# Editing a nanobody against a Pseudomonas MucB/RseB domain protein

The surface covered by this nanobody was mostly β-sheet, with hydrophobic side chains at its center and charged ones around the rim. It belonged to a MucB/RseB C-terminal domain-containing protein from the Pseudomonas syringae group. All structures were models, and computation, not experiment, decided whether binding gained, lost or held steady.

Target sequence: MAWHSDWLPPGFEVSSSSVRKDPATQSSVTRLMYGDGLAQFSVFVEVVKGASSSDIRTQLGPTVAVSRRLTTPQGDMMVTVVGEGPMGTAERIALSMRNDETPVKK

Starting nanobody: DVQLVESGGGLVQPGGSLRLSCAASESFFRSNNMAWYRQGPGEQRELVAVILSIGFEYYADSVKGRFTISRDNAKNMVYLLMSNLRPEDTAVYYCNRIDSGPWGQGTQVTVSS

Predicted complex (target, then binder):
């Protein structure tokens, strides 16, 4: 199933959704782009890699970057939100990321 | 030891083009998401573009449509093709991993009016 955010700022919609498989890890990497025609955030969801670090929350000029680790049944994922906008918006998008999955029965 | 080297900067007129290169060691580059940053005089370092190991891209609004990031995983290279350059693009440009690491010396880009 696809990754998505359960919450977006008013007027924001998904403008792009892409998935690619990394042949080295056989894992999927998802990119989502959310925007309202003026502001835009890109969201990347990928398997935690060996070069992974603690959650990131940083300002890089007008761009904010937030990353958070997310535990799923398939393992740890790293969610990264990058965009020109308020840090709190990027954080809330990162916290609201969900994967549409059917619960596994015993 | 040096883990990355930026090059390709120089002096160019407004509207011109440059291609920056970043040569990285395999251990620094392999499977890592890479980015270009820049820092103008008296300014804080800012993000310019990101490229994931699998090729997904992000661009700061100020450079969208003018700059293109790319990578060559076989050569451990990251590139930044800059087109339609403006005086505001004048800065030292740095290549690095997105999750931070040691910084190189950068490469100076000067767009003179």
């Amino acid at each position: 199933m696809a990754w998505h955010s359960d919450w977006l700022p008013p007027g924001f919609e998904v403008s792009s959704s892409s998935v690619r498989k990394d042949p080295a890890t056989q894992s999927s990497v998802t990119r989502l782009m959310y925007g309202d025609g003026l502001a835009q955030f890109s969201v990347f969801v990928e398997v935690v890699k060996g070069a992974s670090s603690s959650d990131i929350r940083t300002q890089l000029g007008p761009t904010v970057a937030v990353s958070r680790r997310l535990t799923t049944p398939q393992g740890d994922m790293m969610v990264t939100v990058v965009g020109e906008g308020p840090m709190g918006t990027a954080e809330r998008i990162a916290l609201s990321m969900r994967n549409d999955e059917t619960p596994v029965k015993k | 030891d040096v883990q990355l080297v930026e090059s390709g900067g120089g002096l160019v007129q407004p509207g011109g083009s440059l291609r920056l290169s970043c040569a990285a060691s395999e251990s620094f580059f392999r499977s890592n998401n890479m980015a270009w940053y820049r820092q103008g005089p008296g300014e804080q370092r800012e993000l310019v573009a990101v490229i994931l190991s699998i090729g997904f891209e992000y661009y700061a609004d100020s450079v969208k449509g003018r700059f293109t990031i790319s990578r060559d995983n076989a050569k451990n290279m990251v590139y930044l093709l800059m087109s339609n350059l403006r005086p505001e693009d004048t800065a030292v440009y740095y290549c690095n991993r997105i999750d931070s690491g040691p910084w190189g010396q950068g490469t100076q880009v000067t767009v003179s009016s």

Numbering runs sequentially along each chain, without an antibody scheme. Initially, the binder's CDR2 lay across target R20, V29 and F44, while CDR1 reached target E46 and K49. Framework residues Y37 and L47 rested against target L60, with L47 also pairing backbone to backbone. Each variant was built on the best design so far, called the reference, and compared with it.

## S100->A

Binder S100, in CDR3, had no lasting contact with the target. Predicted affinity was essentially unchanged with alanine. The new residue made no steady contact either, suggesting that the hydroxyl contributed little.

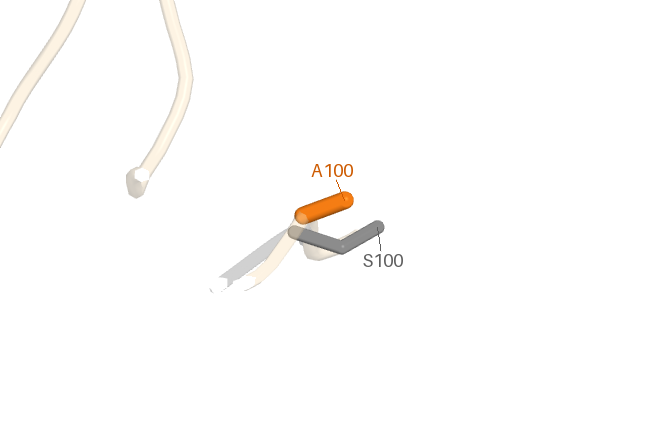
S100->A, with no target residue close enough to draw; close-ups show old side chains in gray, new ones in orange and target residues in blue. These views use one predicted model apiece and draw its polar contacts as dashes; the description keeps to bonds found in a majority of the models.

## E57->G

Binder E57, in CDR2, only grazed target R31 and F44. Glycine scored far below the reference, and the model could not place this variant with confidence. With no reliable contacts to inspect, one can only suggest that glycine made the backbone too flexible.

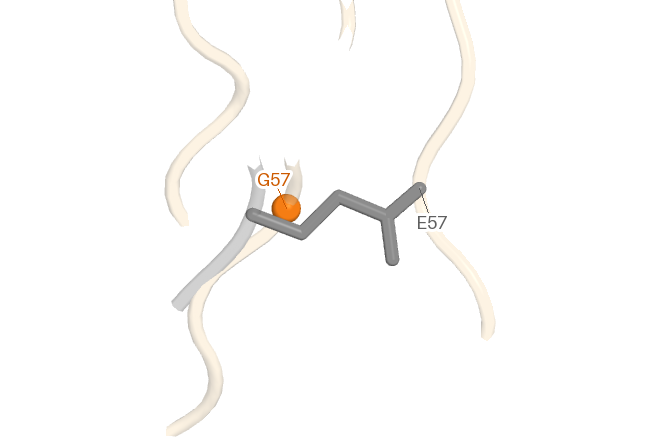
E57->G laid onto the earlier design's pose, with no target residue close enough to draw.

## N33->K, Y58->T and D99->H

Binder N33 (CDR1) hydrogen-bonded to target E46, and Y58 (CDR2) lay against target F44, T63, V82 and G83. D99 (CDR3) skimmed target S52, S53 and I56.

Together, the edits were predicted to destabilize the complex. K33 formed a salt bridge with target E46, H99 met I56, and T58 hydrogen-bonded to S42. However, T58 no longer reached T63 or G83, and binder S31 lost its backbone hydrogen bond to K49. Losing the broad aromatic ring may have outweighed the polar gains.

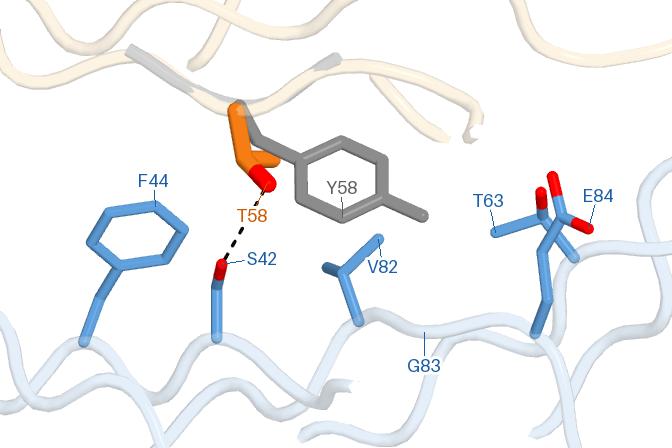
Y58->T beside target S42, F44, T63 and V82.

## E57->T

This edit again replaced the glutamate at the fringe of target R31 and F44. The variant scored level with the reference. Threonine brushed the same residues, so the charge appeared dispensable, and glycine's problem more likely lay in the backbone.

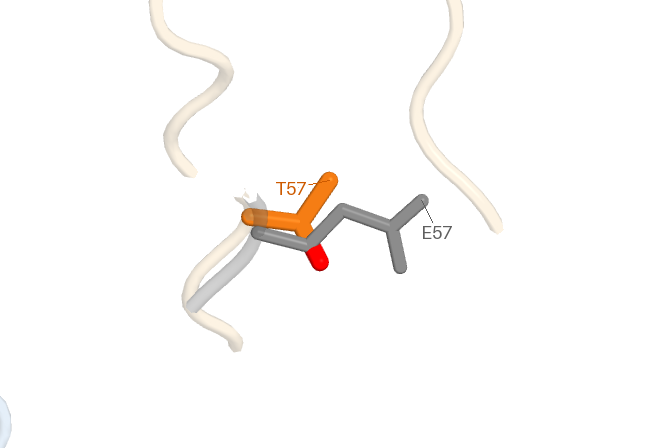
E57->T, with no target residue close enough to draw.

## S53->M and D99->N

Binder S53, in CDR2, hydrogen-bonded to target K49, while D99 lay just within reach of I56. Predicted affinity fell. N99 settled against I56, but methionine could not replace the serine's hydrogen bond, and binder S31 also lost its bond to K49. Weaker anchoring at that lysine was a plausible cause.

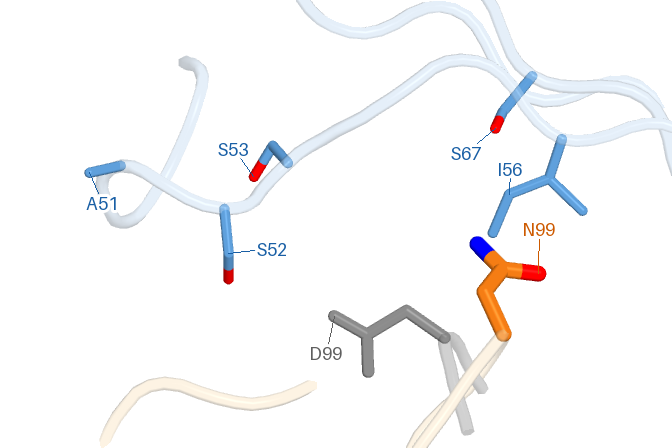
D99->N near target S52, S53, I56 and S67.

## R30->S, L52->F and I54->F

Binder R30, in CDR1, had no steady partner. In CDR2, L52 leaned on target F44, while I54 touched R20, D22 and V29 and bonded to R20 through its backbone.

The modelled interface improved, and this variant became the reference. S30 remained unengaged, F52 reached target F44 and T80, and F54 lay against V29, F44 and E46. Binder E57 gained a salt bridge to R20, although the CDR1 hydrogen bonds to target E46 and K49 disappeared. Greater aromatic coverage may have helped, but no single edit could be credited.

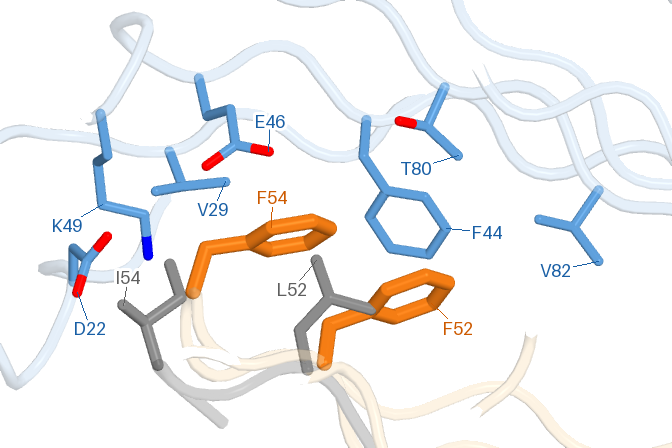
I54->F and L52->F near target V29, F44, E46 and T80, with the old binder laid onto the new pose.

## F54->A

The newly introduced binder F54 spanned target V29, F44 and E46. Trimming it to alanine raised predicted affinity, and the edit was carried forward.

A54 fitted against target D22 and V29. Binder S31 regained its bond to K49, and N33 bonded to both E46 and K49, while the E57 salt bridge was lost. The ring had probably kept CDR1 from its partners, a reminder that a favorable combination can contain an unfavorable edit.

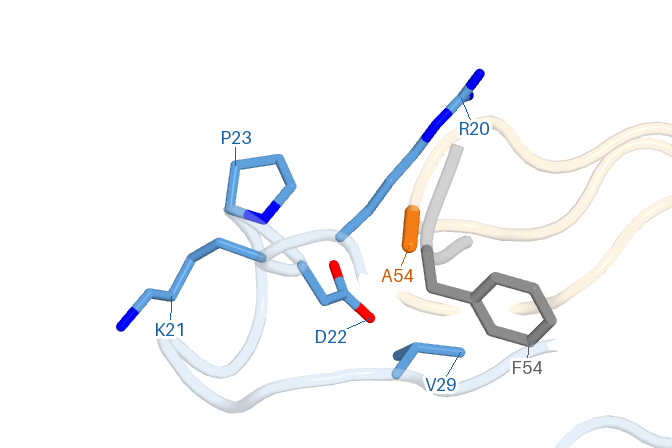
F54->A near target R20, D22 and V29, with the old binder laid onto the new pose.

## A54->F and D99->N

Binder A54 sat against target D22 and V29, and D99 made only glancing contacts around I56. Predicted affinity was lower for this pair. F54 extended to target F44 and E46, and N99 met I56, but the recovered CDR1 hydrogen bonds vanished again. This fitted the idea of crowding at position 54, although N99 may have contributed.

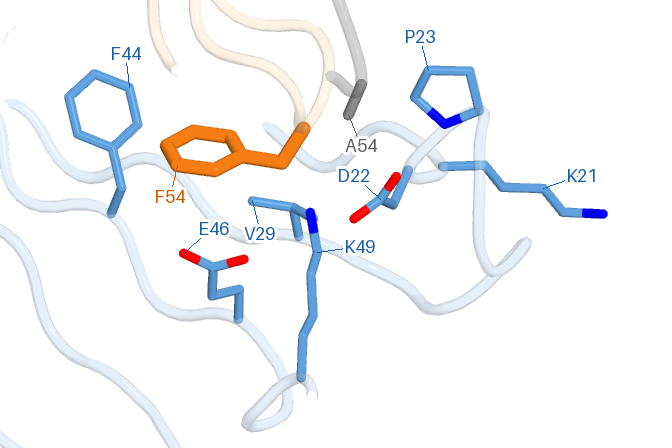
A54->F near target D22, V29, F44, E46 and K49.

## S31->F, N33->R and A54->G

Binder S31 and N33 held target K49, N33 also bonded to target E46, and A54 touched D22 and V29. The combination was predicted to leave stability about the same, so the reference stayed.

F31 rested on K49, R33 hydrogen-bonded to target S67 and T80, and the G54 backbone bonded to R20. These new interactions apparently offset the ones given up.

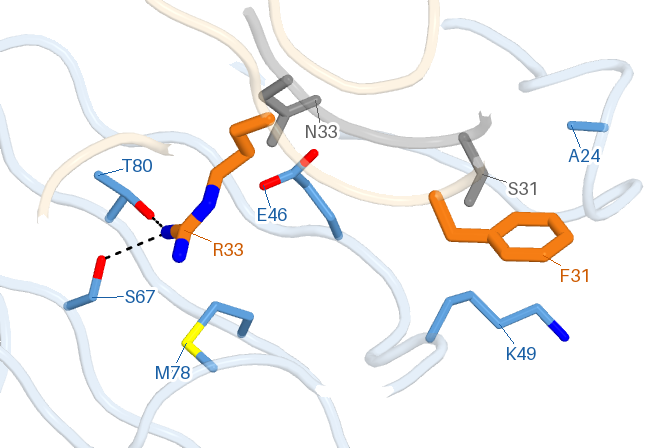
N33->R and S31->F near target E46, K49, S67 and T80.

## I98->L and D99->L

In CDR3, binder I98 lightly touched target I56 and T80, while D99 skimmed S52, S54 and I56. The double edit was predicted to stabilize the complex and became the reference.

L98 only brushed T80, but L99 nestled against target A65, and binder E46 regained a starting contact with target P62. Leucine probably suited this nonpolar patch better than aspartate, which is costly to strip of water, though neither edit was tested alone.

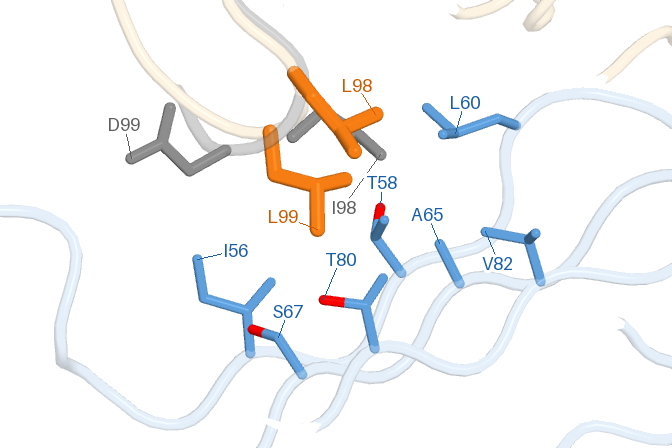
D99->L and I98->L near target I56, A65 and T80.

## A54->Y and Y58->W

Binder A54 touched target D22 and V29, while Y58 now covered T63 and V82. With both enlarged, the modelled interface deteriorated sharply.

Y54 hydrogen-bonded to target R20 and D22, and W58 reached F44. Meanwhile, CDR1 lost its bonds to K49, and binder S53 switched from target D22 to E46. The added bulk may have disturbed this polar network, though either edit could have been responsible.

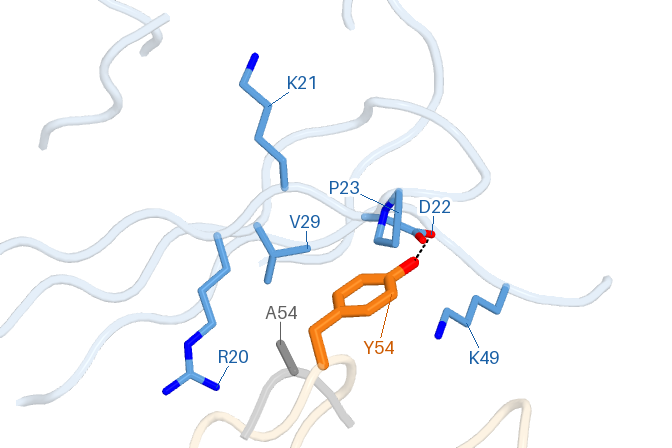
A54->Y near target R20, D22, V29 and K49.

## F56->L

Binder F56, in CDR2, spread across target S18, V19, R20, V29, R31 and F44. Predicted affinity dropped with leucine. The smaller side chain no longer reached S18 or V19, and new hydrogen bonds elsewhere did not compensate. The site seemed to need a broad, flat ring as well as hydrophobicity.

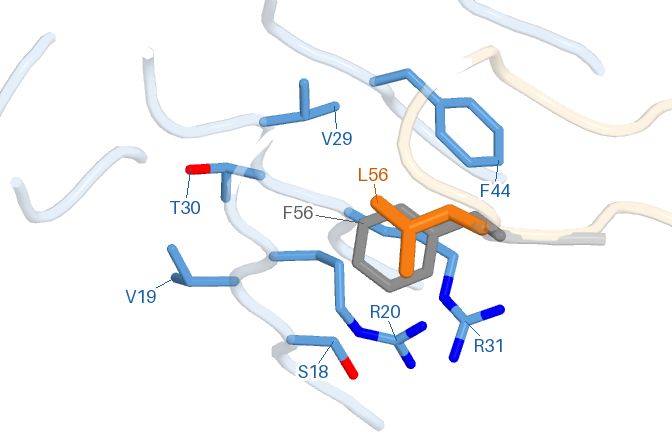
F56->L among target S18, V19, R20, V29, R31 and F44.

## S53->Q, G55->R and F56->T

In CDR2, binder S53 now hydrogen-bonded to target D22, the G55 backbone bonded to R20, and F56 covered the patch around V29.

This variant scored well below the reference. R55 added a salt bridge to D22, but Q53 made only faint contacts, T56 retained just target R31 and F44, and CDR1 lost its bonds to K49. Removing the ring was probably part of the cost, given the leucine result.

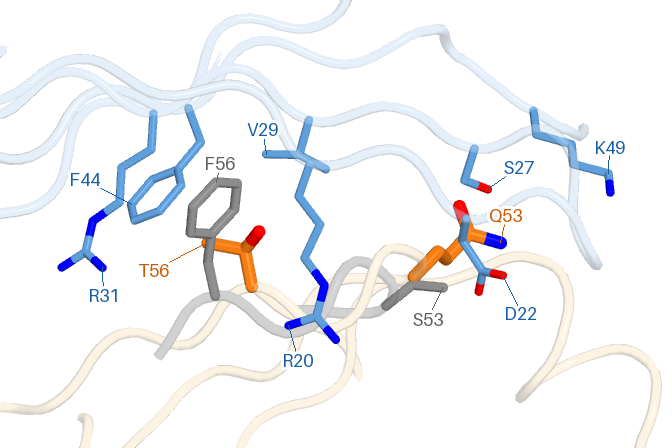
F56->T and S53->Q near target R20, D22, V29, R31 and F44.

## F52->R and L98->V

Binder F52 rested on target F44, while L98 grazed T80. The pair was predicted to destabilize the complex. R52 stayed against F44 and formed a salt bridge with target E46, but V98 had no steady contact, and binder N33 lost its bond to K49. The salt bridge may not have repaid the cost of bringing charge onto a hydrophobic surface.

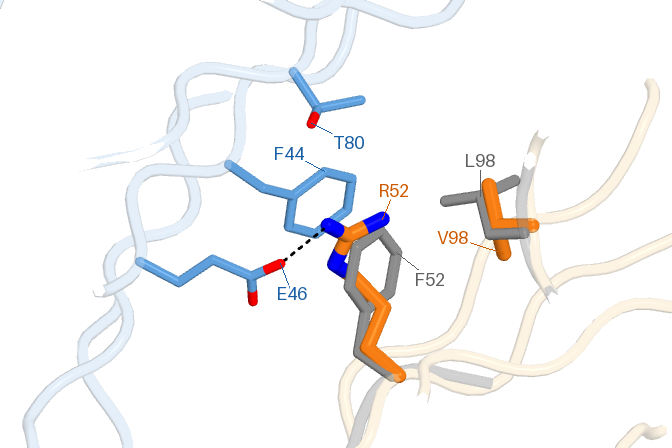
F52->R and L98->V near target F44, E46 and T80.

## S31->I

Binder S31 bonded to target K49 through its backbone. Isoleucine made little difference to predicted affinity, and the serine was kept. The bond survived, as might be expected of an interaction that does not use the side chain.

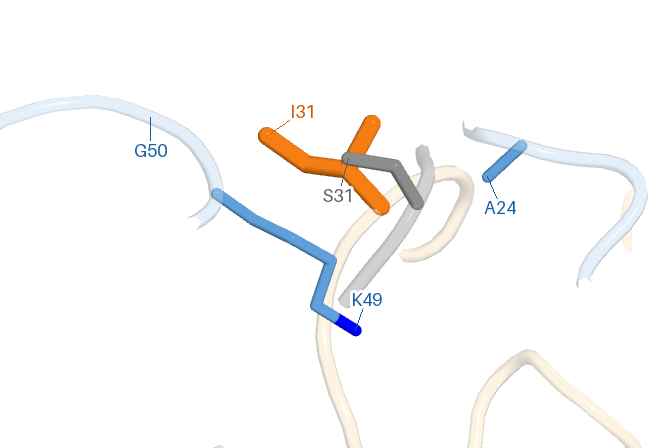
S31->I near target A24, K49 and G50.

## F52->R and S53->D

Binder F52 lay on target F44, and S53 hydrogen-bonded to D22. Predicted affinity fell steeply.

R52 again paired with target E46, and D53 formed a salt bridge with K49. However, D53 also sat close to the negatively charged target D22, and CDR1 lost its bonds to K49. Repulsion probably added to the cost of replacing the aromatic ring.

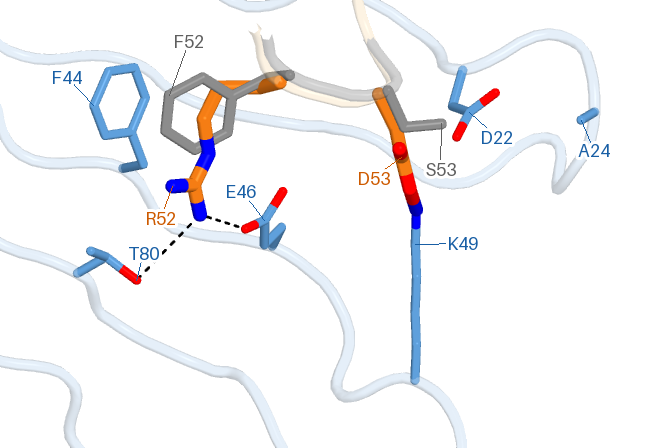
S53->D and F52->R near target D22, F44, E46 and K49.

## The final design and what this target wants

The best design was the variant that introduced I98->L and D99->L. It also carried R30->S, L52->F and I54->A, the last by way of phenylalanine. Its predicted affinity was far higher than the starting nanobody's, and its interface was modelled with confidence.

Final nanobody: DVQLVESGGGLVQPGGSLRLSCAASESFFSSNNMAWYRQGPGEQRELVAVIFSAGFEYYADSVKGRFTISRDNAKNMVYLLMSNLRPEDTAVYYCNRLLSGPWGQGTQVTVSS

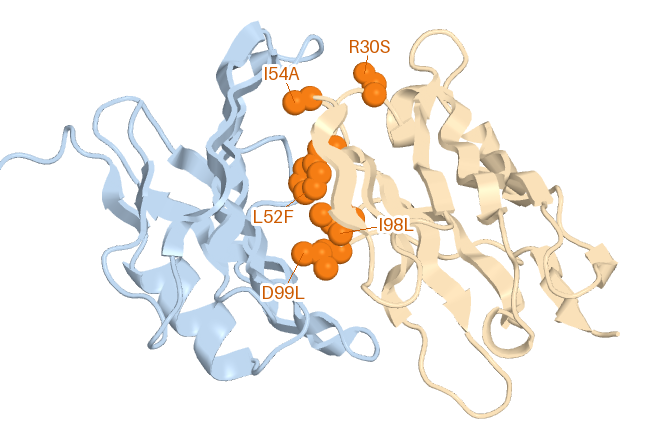
The final complex, with the target in pale blue, the binder in pale orange and side chains that differ from the start as orange spheres.

The predictions favored an aromatic CDR2 over the target's sheet: binder F56 across the patch around V29, F52 on F44, and Y58 on T63 and V82. Only F56 was tested alone. They also favored a small residue at binder position 54 and leucines at 98 and 99, with L99 meeting target A65. The framework contacts of Y37 and L47 with target L60 persisted but were never tested by an edit.

At the rim, the preferred design used small, neutral polar side chains, with binder N33 bonding to target E46 and K49, and S53 to D22. Binder positions 31, 57 and 100 tolerated isoleucine, threonine and alanine, respectively.

The predictions argued against glycine at binder position 57, bulky rings at 54 and smaller side chains at 56. From combined edits, they also cautioned against arginine at 52 and an acid at 53, beside target D22. New salt bridges repeatedly failed to raise predicted affinity when aromatic packing was given up in the same variant.